# Reshaping a nanobody against At4g08455

The target was the BTB/POZ domain-containing protein At4g08455 from Arabidopsis thaliana.

Target sequence: MRCISCREEYLPRNAGTCKECYVEAGETEEELKREIDDLKAKVAFLRLSSSLDHGTSSTSRSFTDVVLIASEDNAGSPPIPAHKSVLVSRSPVFKAMLENEMEESLSGTIKISDVSYDALRTFVYYLYTAEACLDEQMACDLLVMSEKYQVKHLKSYCERFLVTKLSPDNSLMTYAFAHQHNAKHVLDAALSQIVENMDKLTKREEYMELVEKDPRLIVEIYEAYLSKQVNTAAGGTSTSKTS

Starting nanobody, numbered sequentially along the chain: EVQLVESGGGLVQPGGSLRLSCAASGRTFSKYAMYWVRQAPGKGLEWVSEISSSGSYTKYPDSVKGRFTISRDNAKNTLYLQMNSLRPEDTAVYYCAAGSYRPFAPTSEYFDYRGQGTLVTVSS

Structure prediction before any mutation:
Amino acid sequence: MRCISCREEYLPRNAGTCKECYVEAGETEEELKREIDDLKAKVAFLRLSSSLDHGTSSTSRSFTDVVLIASEDNAGSPPIPAHKSVLVSRSPVFKAMLENEMEESLSGTIKISDVSYDALRTFVYYLYTAEACLDEQMACDLLVMSEKYQVKHLKSYCERFLVTKLSPDNSLMTYAFAHQHNAKHVLDAALSQIVENMDKLTKREEYMELVEKDPRLIVEIYEAYLSKQVNTAAGGTSTSKTS
Amino acid sequence: EVQLVESGGGLVQPGGSLRLSCAASGRTFSKYAMYWVRQAPGKGLEWVSEISSSGSYTKYPDSVKGRFTISRDNAKNTLYLQMNSLRPEDTAVYYCAAGSYRPFAPTSEYFDYRGQGTLVTVSS
Repeated sequence: MRCISCREEYLPRNAGTCKECYVEAGETEEELKREIDDLKAKVAFLRLSSSLDHGTSSTSRSFTDVVLIASEDNAGSPPIPAHKSVLVSRSPVFKAMLENEMEESLSGTIKISDVSYDALRTFVYYLYTAEACLDEQMACDLLVMSEKYQVKHLKSYCERFLVTKLSPDNSLMTYAFAHQHNAKHVLDAALSQIVENMDKLTKREEYMELVEKDPRLIVEIYEAYLSKQVNTAAGGTSTSKTS
Repeated sequence: EVQLVESGGGLVQPGGSLRLSCAASGRTFSKYAMYWVRQAPGKGLEWVSEISSSGSYTKYPDSVKGRFTISRDNAKNTLYLQMNSLRPEDTAVYYCAAGSYRPFAPTSEYFDYRGQGTLVTVSS
């Protein structure tokens, strides 16, 4: 019997894992736990956890040199103070904006349209802490912002969250959303769900809407579906022709 | 990264015509369904036109159907609204907007981008 971990044969045949691989797995787990604790301590040191929050009193809000303003909200949305050094280190877009003496660099104000105050606050908090409290709507908002500002780490975080929320019921719109925002991980996951549930999904209102409004997306879905059917059907016999 | 900038607004007499333009920066313009929306003084936003990402599908509310024509040029990243037979009730700030698909909402009424708007005044 082969060990499921190392593929080496072993005796006796127990649970698919040999004694040596079981012991090595335990030692590796302990090493990884220790490394995780080390990394958590480093993160806690680097992260000024009480530092940047619009609702938290903090001395780290001292020495801020820029404010962000959500233009979509009603008048009275509070400005979000930030550090240019943080923004430029996390985002090539903020780097270009703030280092090239553009209007935002000179005024110390960055106005961001079409974003709620809550989404902007959460986005800035992520730039400082690598943490965001996500629900389905916030994940979409932050994915859009992460694409706009080229914050790859946040985009990956939002994509992983959206994949966990993927279901046949939302797969068509998730595919369309991911296609718009070049979210390849979500796109591939959504496409797999669509292809596996094609007969149910072609009867949905969202499908009919896409056929009418964005038939190119439907063509791409069908091409993927047909490719899967051909690969499944062609898995037996190849035609051998030599010239 | 995508910015939308409207132009072409101004003062026009009733029965006149205007052509609005919306310049989009960014290479993803062709992935978006585009919209014109307007806001009259003291009123909420009103949808006035929709065009699909390829340009093959257009839709208008009854209030402007037959008078307004939406079009796009994906090679130039530009959206247009031809407004004919203008009426005083067409007076508004006109915005172009890029439609957003959202997987956890019942309808697609979200915009990822919206411009600052251009004022159209129809007055004798």

All structures and effects on binding described here came from computational prediction, not laboratory measurement.

## Loop positions in and around the interface

The first design combined R27F/T107D and was predicted to be severely damaging. Neither R27 in CDR1 nor T107 in CDR3 had a consistent contact with the target, yet the mutated nanobody could not be placed on it reliably. The contacts offered no explanation, and the starting sequence was retained.

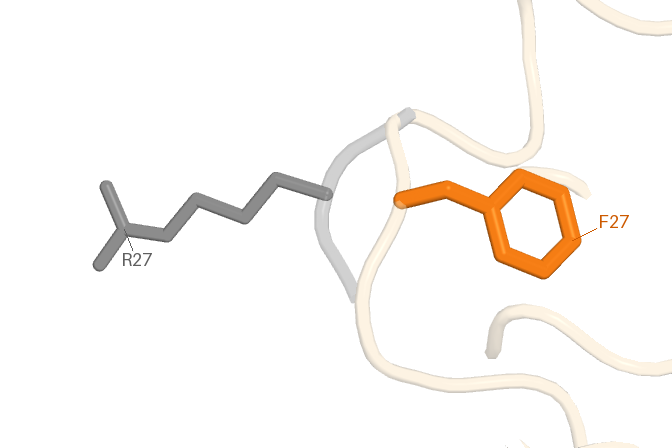
R27F, with the old binder overlaid on the new pose, the old side chain gray and the new one orange; target residues, blue in close-ups, are too distant to appear here. Throughout, dashed lines are the polar contacts of just the one model drawn; the text counts only contacts that most of the models share.

S52W/S53L/Y101T was expected to reduce affinity and was set aside. In CDR3, Y101 had rested against target A176, F177 and L210, hydrogen bonding to target D214 and, through its backbone, to target Q180. The much smaller threonine packed only against target M173. In CDR2, leucine gave up the hydrogen bond from S53 to target D214, while W52 stayed against target K213 and bonded to its backbone. Losing the aromatic packing and the bonds to D214 plausibly outweighed the gains, although no mutation was tested separately.

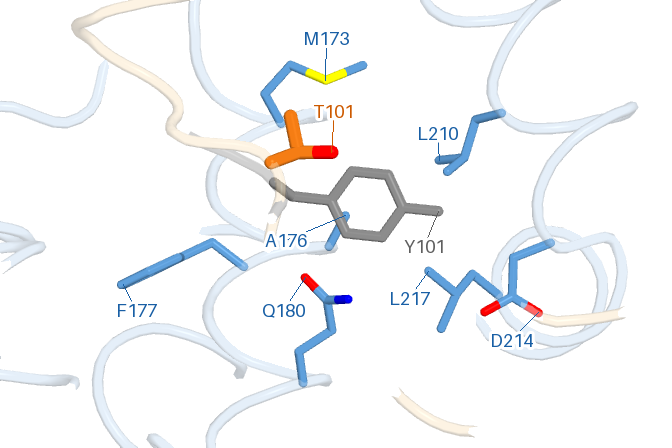
Y101T with target M173, A176, F177, Q180, L210, D214 and L217.

The prediction for R27F/S56R was that it probably impaired binding. Neither position engaged the target consistently before or after. Elsewhere, binder Y113 lost its packing against target K148, and binder R114 lost its backbone hydrogen bond to target D114, suggesting an indirect effect. The starting sequence remained the best design so far.

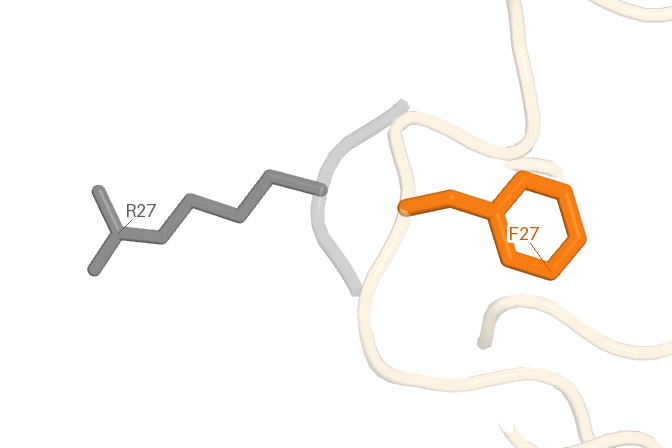
R27F, with the old binder superimposed on the new pose and no target residue near enough to draw.

R27F/G99S/S108K/E109Q was predicted to improve binding and became the best design so far. The contacts did not show why. Positions 27, 108 and 109 still had no regular partner, and S99 only grazed target Q180, to which the glycine backbone had hydrogen bonded. Binder S100 gained packing against target H181, but binder Y32, Y101 and D112 each lost an interaction. R27F had now accompanied both favorable and unfavorable predictions, a reminder that a combined result says little about any single mutation.

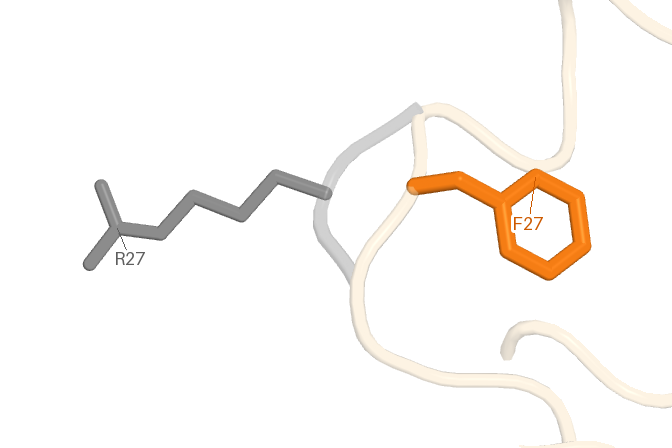
R27F, with no target residue in drawing range.

## The loops facing target Q180 and D214

On this new background, T28R/S30D/S99G was predicted to be neutral. Glycine restored the backbone hydrogen bond to target Q180, the D30 backbone bonded to target R216, and R28 brushed target N182. Meanwhile, binder K31 lost its hold on target Q180, and binder Y32 shifted its packing from target H181 to Q180. Gains and losses may have cancelled, and the mutations were not kept.

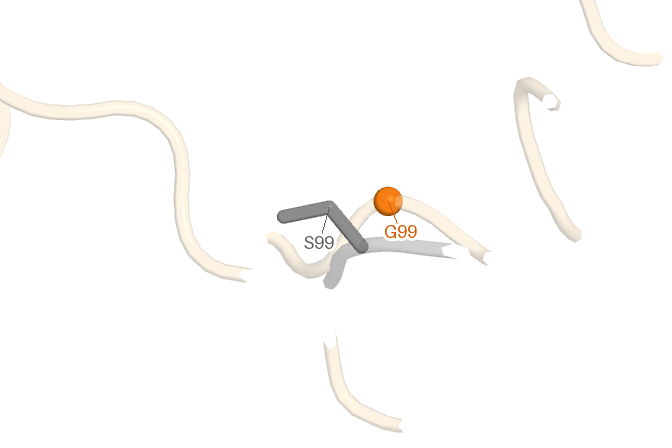
S99G, with no target residue close enough to show.

K31R/S99G was predicted to be tolerated, without a clear benefit, and was also left behind. Arginine, long and positively charged like lysine, preserved the hydrogen bonds to target H179, Q180 and N182, which may explain the tolerance. G99 again bonded to target Q180, while binder S53 lost its hydrogen bond to target D214.

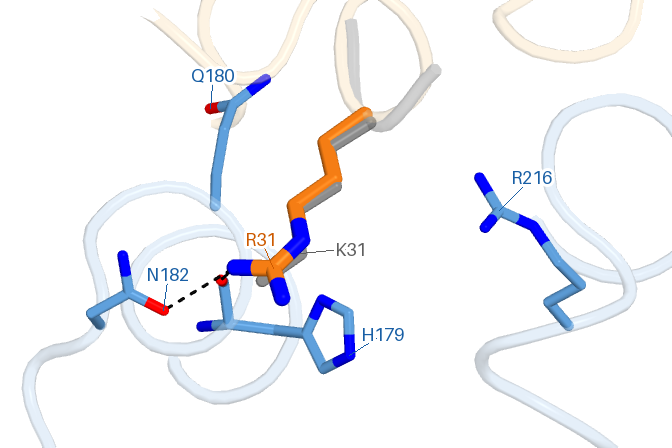
K31R with target H179, Q180, N182 and R216.

Together, S53Q/S54D/S99G/A105P/P106G were expected to enhance affinity, and all were carried forward. Q53 retained serine's hydrogen bond to target D214 and added packing against it, as a longer polar side chain can. D54 made only glancing contact with target P215, and G99 recovered its backbone bond to target Q180. P105 and G106 had no lasting contacts, though moving a proline can reshape a loop. The closer fit at position 53 was a plausible contributor, but this design did not isolate it.

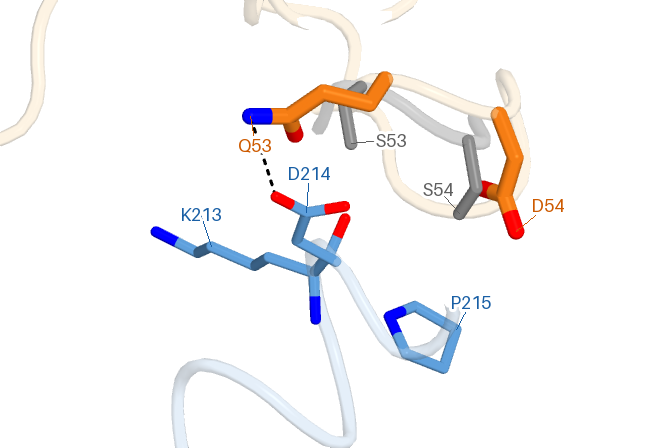
S53Q and S54D with target K213, D214 and P215.

## CDR3 and its CDR1 neighbors

Y32L/G99H/F104E was predicted to destabilize the complex greatly and was discarded. Y32 had packed against and hydrogen bonded to target Q180 and H181, and G99 had also bonded to Q180. F104 had lain against target E136, C140, L162 and K165. No dependable binding arrangement emerged after the mutations. Placing a carboxylate on a partly nonpolar surface beside target E136 may have been costly, as may shrinking residue 32 or enlarging residue 99.

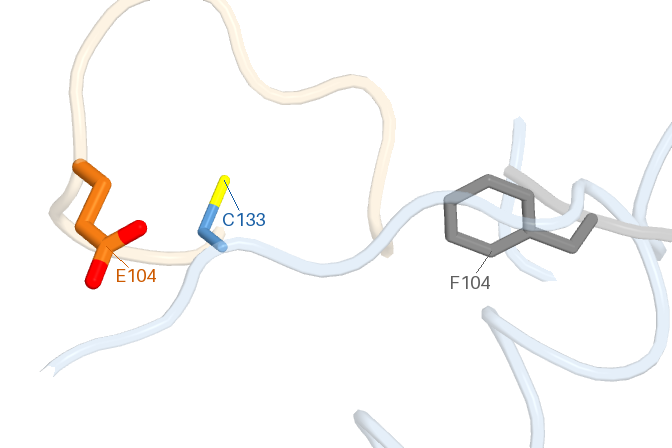
F104E with target C133, the old binder overlaid on the new pose.

The next design, R102F/P103L/F104Y/Q109N, was predicted to be strongly deleterious. In the best design so far, R102 only skimmed target M173 and Q109 had no regular partner, whereas P103 fitted against target C140, T174 and F177, next to the surface covered by F104. The mutant's position on the target was uncertain. Replacing the rigid proline and adding a hydroxyl to the neighboring ring could have spoiled a close fit, though the effects could not be separated. None of these mutations was kept.

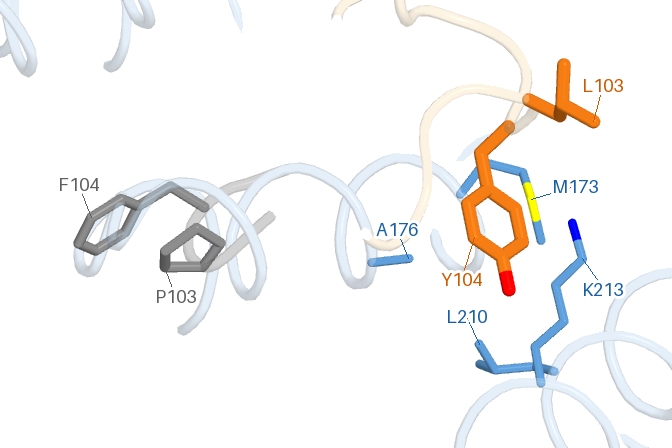
F104Y and P103L with target M173, A176, L210 and K213, the old binder superimposed on the new pose.

With F27Y/P105N/G106P/T107Q, the change was predicted to be advantageous, giving a new best design so far. None of the new residues contacted the target consistently, and the packing of T107 against target E136 and Q137 disappeared. However, binder R102 gained packing against target C140 and F177, and binder P103 against target M173. Returning proline to position 106 while changing its neighbors may have seated the CDR3 tip better on this nonpolar surface.

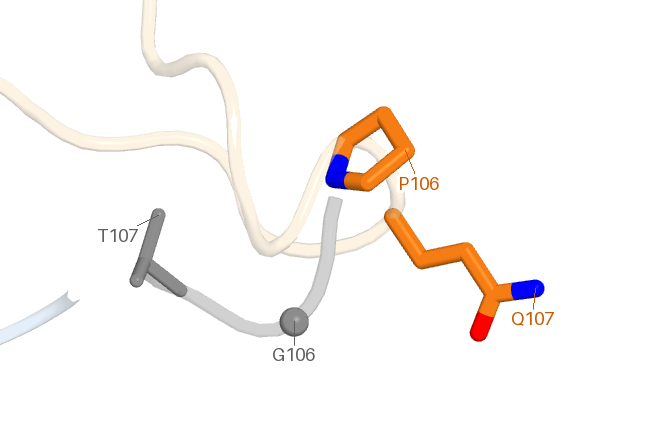
T107Q and G106P, with the old binder overlaid on the new pose and no target residue within drawing range.

Adding T28K/Q109L was expected to leave affinity about the same. Neither position had a persistent target contact in either form, consistent with their accepting quite different chemistry. A new hydrogen bond from binder N105 to target Q137 came with no clear predicted benefit, and the pair was not retained.

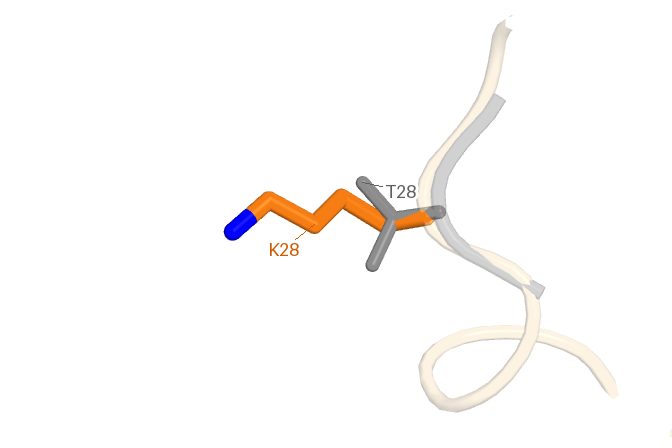
T28K, with no target residue near enough to appear.

The single mutation F104K was predicted to impair binding severely. Phenylalanine had packed against target E136, C140, L162 and K165, and with lysine the nanobody no longer had a reliable placement. Here the effect could be assigned to position 104. A flexible, charged side chain was presumably a poor substitute for a ring covering target C140 and L162, and it may have been repelled by target K165. F104 stayed.

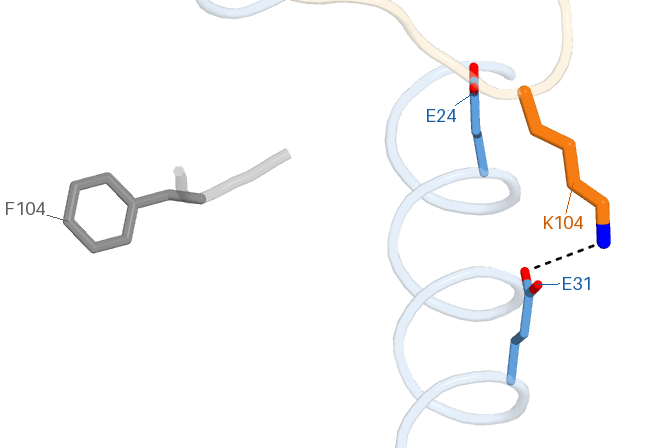
F104K with target E24 and E31, the old binder laid over the new pose.

## CDR2 and the edge of CDR1

Q53M, also made alone, was expected to reduce affinity sharply. Methionine still packed against target D214, and its backbone bonded to that of target K213, but glutamine's hydrogen bond to D214 was gone. Binder K31, Y57 and Y101 also lost some packing. Because the two side chains are similar in size, the result suggested that a hydrogen bond donor suited this acidic neighbor better than nonpolar bulk. Q53 was retained.

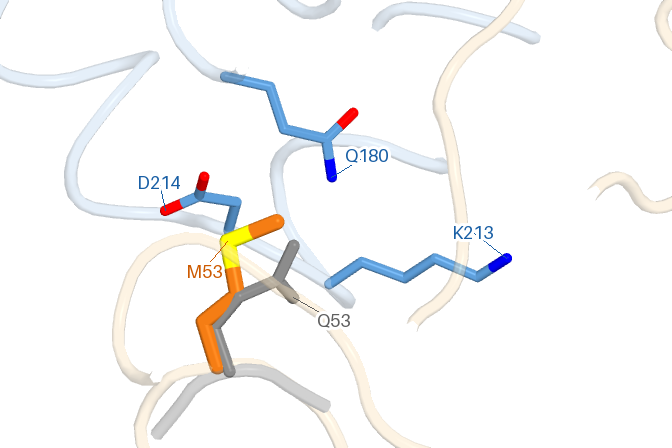
Q53M with target Q180, K213 and D214.

For T28Y, the predicted effect was neutral. Tyrosine packed against target N182, where threonine had made no lasting contact, and binder K31, F104 and R114 picked up interactions too. These additions did not translate into stronger predicted binding, for reasons the contacts left unclear, and T28 stayed.

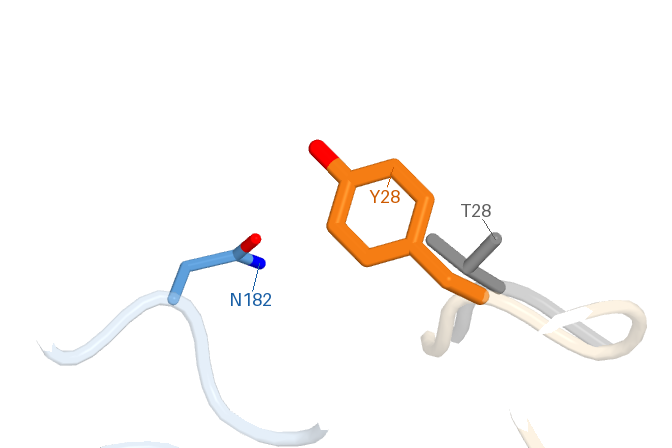
T28Y with target N182.

## The resulting interface

The best design overall was the one produced by F27Y/P105N/G106P/T107Q. It differed from the start by R27Y/S53Q/S54D/A105N/T107Q/S108K/E109Q, with G99 and P106 restored along the way. Its interface was modelled with confidence, and it was predicted to bind far better than the starting nanobody.

Final sequence: EVQLVESGGGLVQPGGSLRLSCAASGYTFSKYAMYWVRQAPGKGLEWVSEISQDGSYTKYPDSVKGRFTISRDNAKNTLYLQMNSLRPEDTAVYYCAAGSYRPFNPQKQYFDYRGQGTLVTVSS

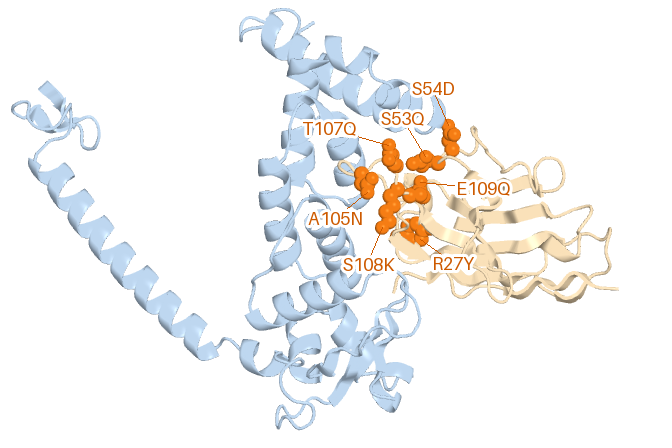
The whole final complex, with the target pale blue, the binder pale orange and side chains that differ from the start as orange spheres.

## What the target favored

The predictions favored a CDR3 tip of aromatic and compact nonpolar residues. Binder Y101 covered the surface around target M173, A176, F177 and L210 while hydrogen bonding to target Q180 and D214. P103 fitted against target C140, M173, T174 and F177, and F104 against the patch around target C140 and L162. Of these, only F104 was tested alone. Between Y101 and P103, binder R102 formed a salt bridge with target D141.

Around that core, the favored contacts were largely polar. The clearest preference was for a hydrogen bond donor such as glutamine at binder position 53, facing target D214. Lysine or arginine served at position 31, near target H179 and N182. Binder Y32 and a small residue at position 99 lay beside target Q180, and binder E50, never varied, paired with target K213.

Binder positions 28 and 109 accepted varied side chains, and mutations just beyond the CDR3 tip featured in every predicted improvement, although T107D belonged to a strongly unfavorable design. The predictions argued most directly against lysine at position 104 and methionine at position 53. Less directly, through combined mutations, they disfavored glutamate or tyrosine at 104, leucine at 53, shrinking Y101 and replacing P103.